# Mutations in a minibinder against a PD-(D/E)XK nuclease domain-containing protein

The target was a PD-(D/E)XK nuclease domain-containing protein.

Target sequence: MDRPQGNIANSSGTVLEQNVVSTFKAKGFEVVKYSFWEKNKNKYGGELILKNVPFESIYGHKAYTEFLLKSKKYNLEIRIECKWQQSPGSVDEKLPYLYLNCVESMLENHIIIIIDGGGYKEGALKWIKESARTRKYQNSNMKNIQIMNIVEFMTWANNNF

Starting binder sequence: SMKSLEQFARNLIKHIEAYEEYLKFSGVSEEEAKAKLEIYVKLLKEVLEAYAKELEEERRRQQ

Predicted structure:
């Protein structure tokens, strides 16, 4: 057996993240951990996908999203959160918390939430999509919050980069 | 940095409101929704009690 069983159990979430990374590497982006980039920003070019990107939650806790896409060529910064759930569970009950963090805590004005795995309840997806569409709770700062599955994300990336 | 207890409570109120609306979209019964919200309401009570103690301590220091 060439690989541990635990890696197989974690690989669906890892495969999602690896697909995002592979998509932007193919488009010329450099993959860097946020902590490495932060320490020496002028070492790096203008086309980056940063990993493990911190933010301070609405409750003051240090938290992380999977990616921050930075591009001087396209003049954008897009925060990317990946949520993977294969069966119904407590993760979809965290979607209100995630949405409020996008609105109140994350610094970027363009945020993509990639939700996949097939396990999210239909009502949960409807709620977060409707909240993003109507810009719920966005009283003073208008953000672009997009909800996509991985196929939609890859299509979006190919159309825009 | 750590947010103030007041800001924590204000954000928790927003969270409870968002979660309540989410539960309505999810179609859970009122009984199930009440049970799910109970832990958040208990947390809010604890936060408000801590905030009240902070205000009382501040008042005493200013005397």
């Amino acid at each position: 057996m060439d690989r541990p069983q635990g890696n197989i159990a974690n690989s669906s979430g890892t495969v999602l993240e690896q697909n995002v990374v592979s998509t932007f590497k193919a488009k010329g982006f450099e993959v860097v951990k946020y902590s490495f980039w932060e320490k020496n920003k002028n070492k790096y070019g203008g086309e980056l996908i940063l990993k493990n990107v911190p933010f301070e939650s609405i409750y003051g806790h240090k938290a992380y999203t999977e990616f921050l896409l930075k591009s001087k060529k396209y003049n954008l910064e897009i925060r990317i959160e990946c949520k993977w759930q294969q069966s119904p569970g407590s993760v979809d009950e965290k979607l209100p918390y995630l949405y409020l963090n996008c609105v109140e805590s994350m610094l970027e004005n363009h945020i993509i939430i990639i939700i996949d795995g097939g396990g999210y309840k239909e009502g949960a997806l409807k709620w977060i999509k409707e909240s993003a569409r109507t810009r719920k709770y966005q009283n003073s700062n208008m953000k672009n919050i997009q909800i996509m599955n991985i196929v939609e994300f890859m299509t979006w990336a190919n159309n825009n980069f | 940095s750590m947010k103030s207890l007041e800001q924590f409570a204000r954000n928790l109120i927003k969270h409870i409101e968002a979660y309540e609306e989410y539960l309505k979209f999810s179609g859970v019964s009122e009984e199930e929704a009440k049970a799910k919200l109970e832990i958040y309401v208990k947390l809010l009570k604890e936060v408000l009690e801590a905030y009240a103690k902070e205000l009382e301590e501040e008042r005493r220091r200013q005397q």

All structures and binding outcomes were predicted by computation, and none was measured.

## 1. Position 21

Mutating the binder from E to K at position 21 was strongly disfavored by the calculation. E21 had lain against target W127 and formed a salt bridge with target K136, whereas the variant could not be placed reliably. Repulsion between the two lysines was a plausible cause.

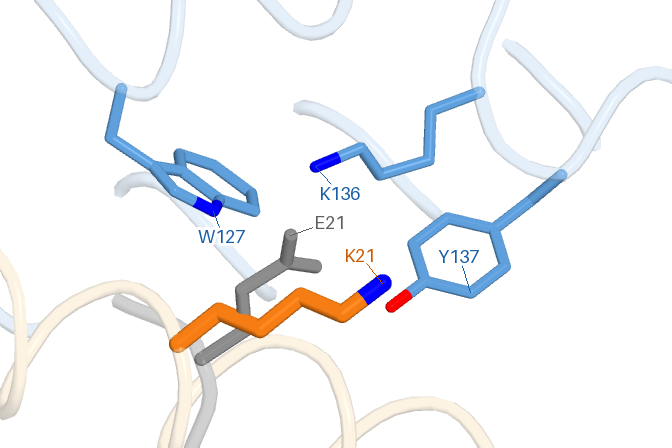
E to K at position 21, overlaid on the earlier pose, with the old side chain gray, the new one orange and target W127, K136 and Y137 blue. These views use one predicted model apiece and draw its polar contacts as dashes; the description keeps to bonds found in a majority of the models.

## 2. Position 8

With F to A at position 8, computed binding went up, and the mutation was kept. F8 had rested on target Y59, which alanine only grazed. Binder S26 gained contact with target V91, while binder H15 stopped packing against Y59. Removing the ring may have let the helix settle differently.

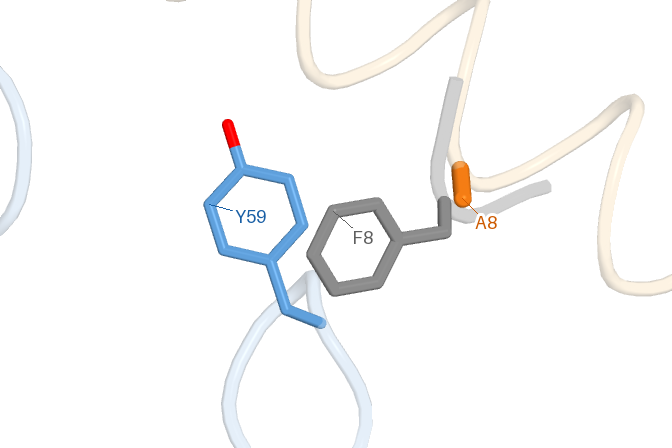
F to A at position 8, beside target Y59.

## 3. Position 17

E to K at position 17 made the design far less likely to bind, by the model. E17 had only brushed target Y137, yet the variant had no dependable placement. That marginal contact did not explain so large a loss.

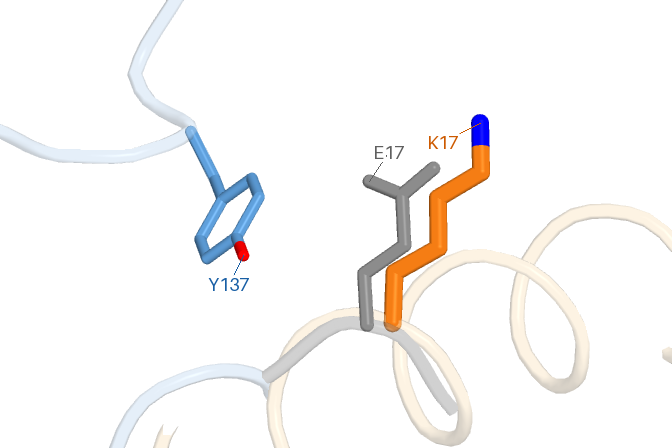
E to K at position 17, beside target Y137.

## 4. Positions 18 and 36

Combining A to L at position 18 with K to R at position 36 sent computed binding sharply down. A18 had touched target W127 and Y137, with a backbone hydrogen bond to the latter, while binder K36 had no stable partner. The variant's pose was uncertain, and neither mutation could be blamed individually.

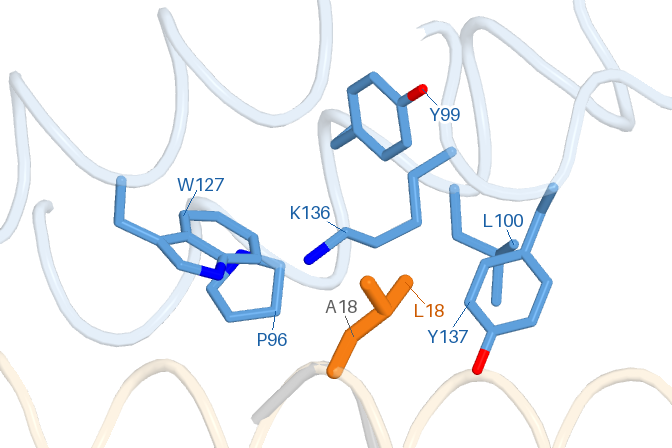
A to L at position 18, among target P96, Y99, L100, W127, K136 and Y137.

## 5. Positions 15 and 25

The calculation strongly disfavored H to F at position 15 together with F to R at position 25. H15 had hydrogen-bonded to target Y59 and contacted Y97 and L100, while F25 had covered target G123, K126 and W127. No reliable complex emerged, perhaps because phenylalanine could not supply the hydrogen bond or arginine could not replace the ring's packing.

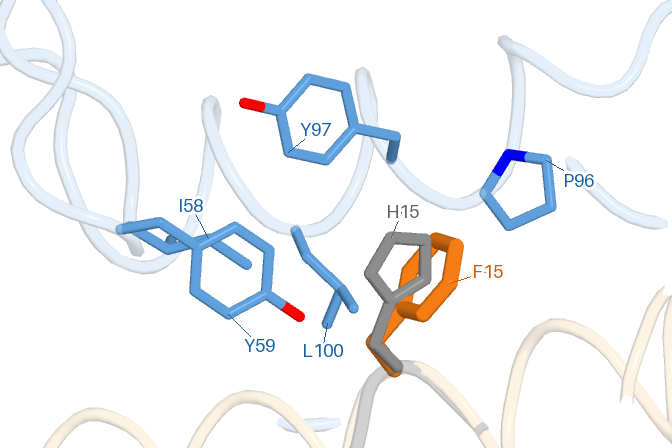
H to F at position 15, overlaid on the earlier pose, with target I58, Y59, P96, Y97 and L100.

## 6. Position 12

After L to A at position 12, computed binding went up greatly, giving a new best design so far. Alanine retained leucine's contact with target Y59, and binder L44 now reached that ring too. Binder K36 gained a salt bridge with target E93, and binder Y22 traded target V91 and L95 for E93. The smaller side chain probably let both helices seat better.

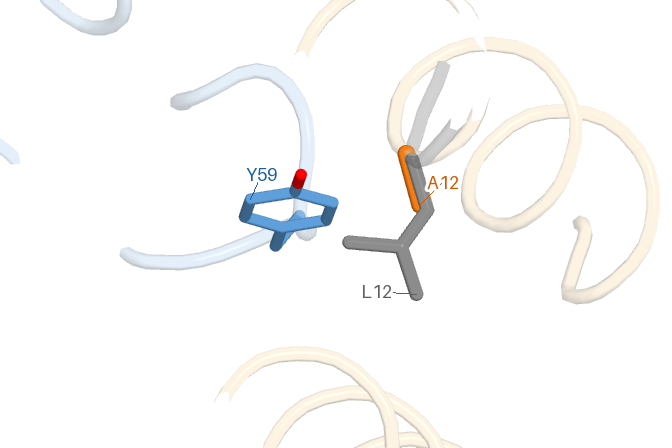
L to A at position 12, beside target Y59.

## 7. Positions 2 and 12

A variant carrying M to R at position 2 and A to N at position 12 was much less likely to bind, by the model. M2, in a loop, had scarcely reached target E56, whereas A12 had sat against target Y59. A larger, polar residue beside that ring was the likelier problem, but the pose was unreliable and the mutations were not separated.

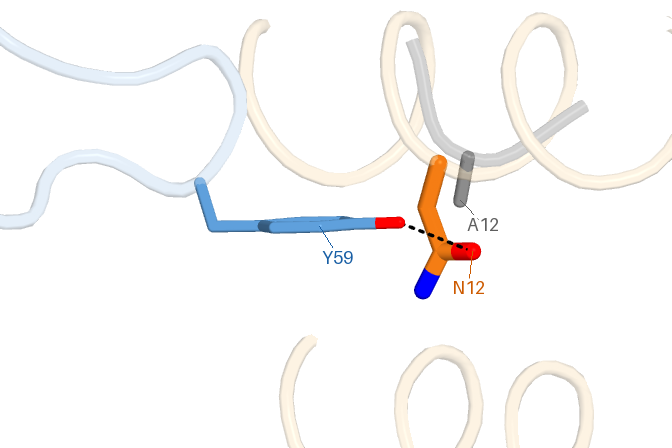
A to N at position 12, beside target Y59.

## 8. Position 17

Computed binding fell steeply with E to R at position 17. Both side chains only skimmed target Y137, so the contacts offered no explanation. Since lysine had fared similarly, losing negative charge or adding positive charge here may have been responsible.

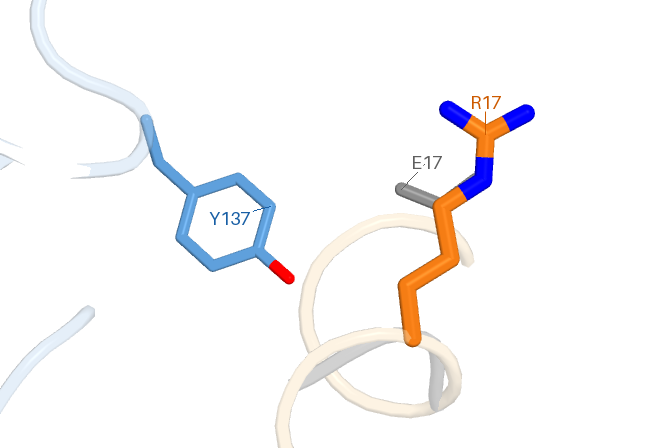
E to R at position 17, beside target Y137.

## 9. Positions 22 and 26

The pair Y to L at position 22 and S to I at position 26 was favored by the calculation and carried forward. L22 preserved the tyrosine's contacts with target E93, P96, A124 and W127, losing D92. Where serine had lacked a steady partner, I26 reached target K121 and A124. Binder E21 also gained a hydrogen bond to W127. Extended nonpolar packing may have helped, although neither mutation was tested alone.

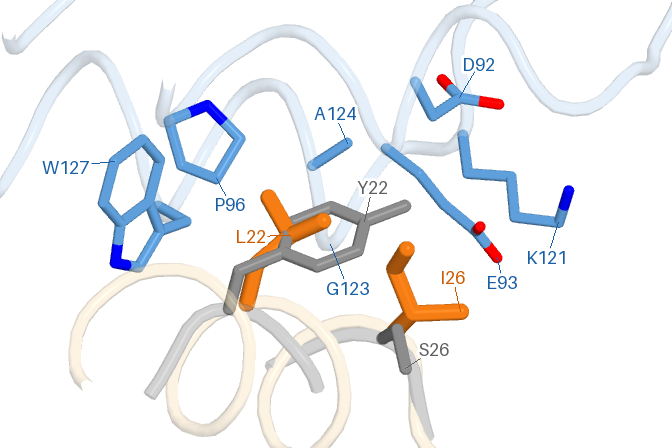
Y to L at position 22 and S to I at position 26, with target D92, E93, P96, K121, G123, A124 and W127.

## 10. Position 45

K to A at position 45 left computed binding essentially unchanged and was not retained. Neither residue, on the second helix, engaged the target consistently, which probably accounted for the indifference.

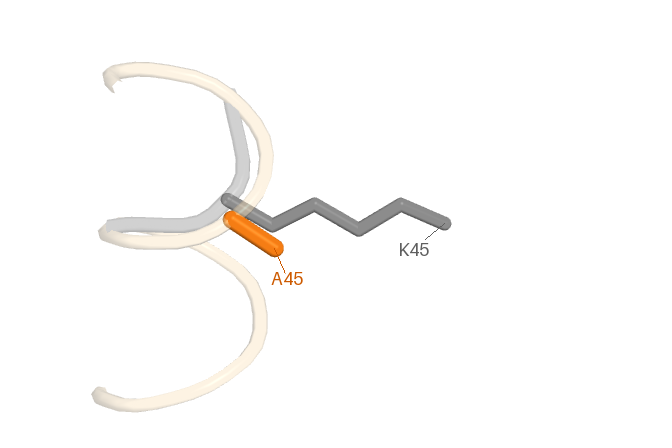
K to A at position 45, with no target residue near enough to draw.

## 11. Positions 11 and 15

Together, N to D at position 11 and H to T at position 15 were heavily disfavored by the calculation. N11 had hydrogen-bonded to the backbone of target I58, and H15 to target Y59 while lying against P96, Y97 and L100. The variant lacked a trustworthy pose. Aspartate's side chain offered no hydrogen-bond donor, and threonine may have been too short, so either could have contributed.

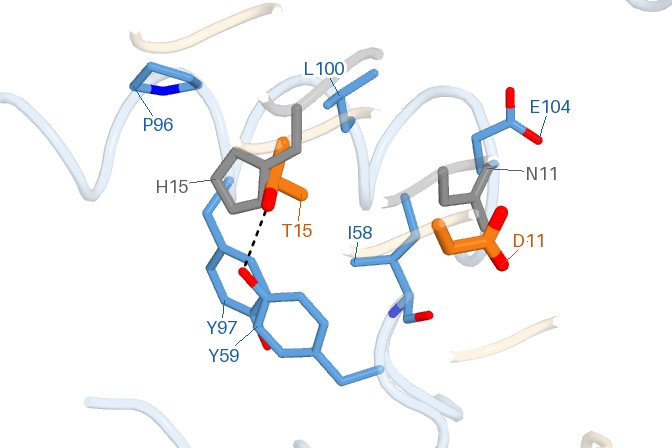
N to D at position 11 and H to T at position 15, with target I58, Y59, P96, Y97, L100 and E104.

## 12. Positions 8 and 23

With A to L at position 8 and L to H at position 23, the model rated binding far less likely. L8 packed against target Y59 more fully than alanine had, and position 23 stayed at the fringe of target E93. Binder F25 and I26 gained contacts with target E130 and G123, respectively. These gains did not explain the decline. A cost of bulk at position 8 would fit variant 2, but the histidine could also have mattered.

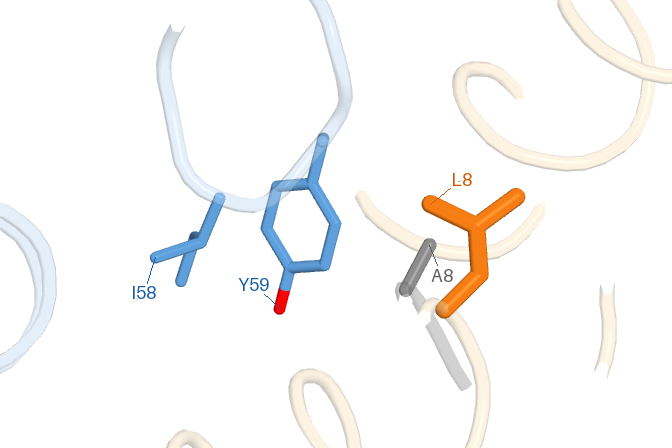
A to L at position 8, beside target I58 and Y59.

## 13. Position 21

E to W at position 21 brought a large drop in computed binding. Glutamate had provided a hydrogen bond to target W127 and a salt bridge to target K136, and the variant could not be positioned with confidence. As in variant 1, losing the charge pair was a likely factor, here possibly compounded by bulk.

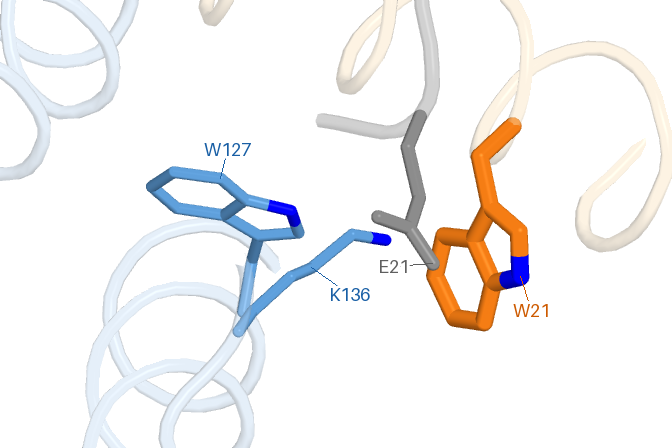
E to W at position 21, overlaid on the earlier pose, with target W127 and K136.

## 14. Positions 18 and 40

A to L at position 18 with Y to L at position 40 made binding more likely, by the model, and both were kept. L18 still touched target W127 and Y137 and added L100 and K136, though the backbone hydrogen bond disappeared. Position 40 lost its faint contact with target E93, and binder E17 gained a hydrogen bond to Y137.

L18 may have filled a largely nonpolar site better, but its effect was not isolated. Its presence in variant 4 suggested that the loss there involved R36 or the earlier sequence background.

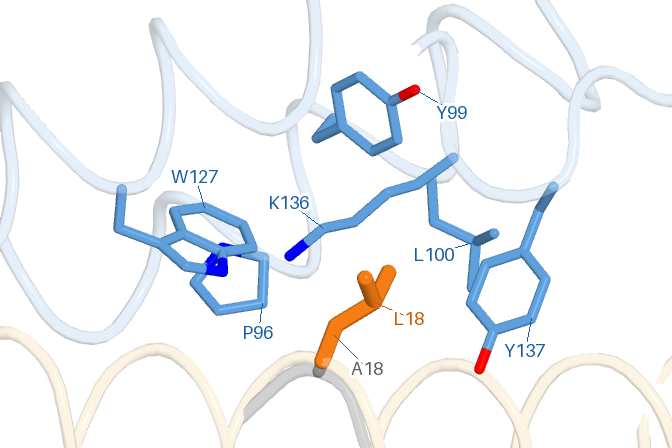
A to L at position 18, among target P96, Y99, L100, W127, K136 and Y137.

## 15. Positions 12 and 21

Against the best design so far, A to G at position 12 plus E to Q at position 21 lowered computed binding. Glycine hardly reached target Y59, and glutamine replaced the salt bridge to target K136 with a hydrogen bond. Binder I26 also lost its packing against target K121 and A124. Reduced packing, the missing charge or glycine's tendency to loosen helices could each have played a part.

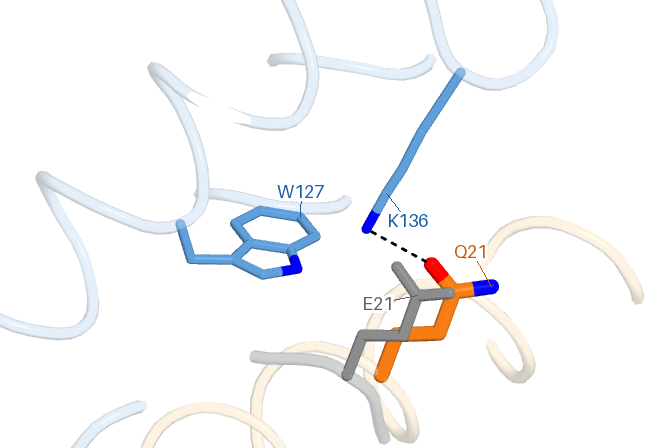
E to Q at position 21, beside target W127 and K136.

## 16. Position 26

I to P at position 26 was strongly disfavored by the calculation. Isoleucine had leaned on target K121 and A124, and no convincing pose was found with proline. Lacking a backbone amide hydrogen, proline may have distorted the first helix as well as removing that packing.

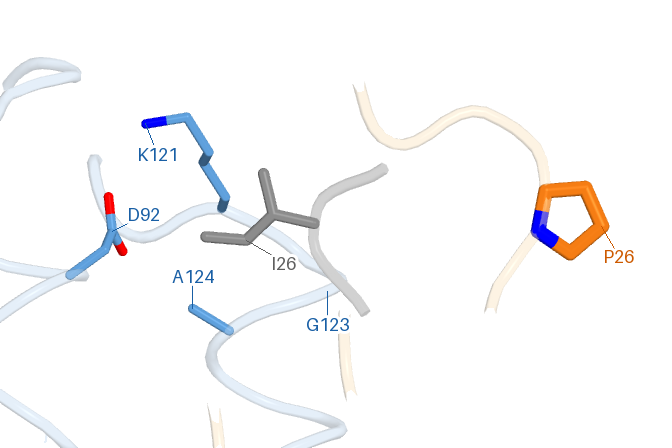
I to P at position 26, overlaid on the earlier pose, with target D92, K121, G123 and A124.

## Final design and target preferences

Variant 14 was the best overall, carrying A8, A12, L18, L22, I26 and L40 as its mutated residues. Its predicted interface was confident, and its computed binding far exceeded that of the start.

Final binder sequence: SMKSLEQAARNAIKHIELYEELLKFIGVSEEEAKAKLEILVKLLKEVLEAYAKELEEERRRQQ

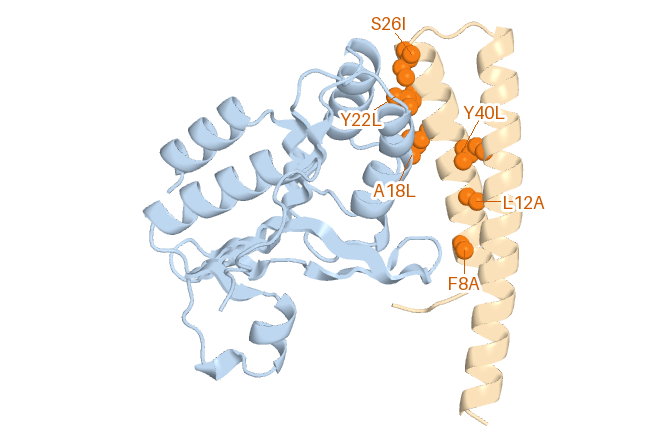
The final complex, with the target pale blue, the binder pale orange and side chains that differ from the start as orange spheres.

The predictions favored an interface carried mainly by the binder's first helix. Near target Y59, they preferred alanine at positions 8 and 12, with binder L44, V47, L48 and Y51 meeting the same ring from the second helix. Further along, the favored design set nonpolar L18, L22, F25 and I26 against the target surface around P96, L100, A124 and W127.

Among polar residues, the predictions favored keeping E21 opposite target K136 and E17 near target Y137. Support for H15, hydrogen-bonded to target Y59, and N11, beside target I58, came only from paired mutations. Binder K14 and K36 formed salt bridges with target E104 and E93, respectively, but were not tested individually.

The calculations argued against positive charge at position 17, replacing the glutamate at 21 and proline at 26. Less conclusively, they also discouraged glycine or asparagine at 12, leucine at 8 and arginine at 25 or 36.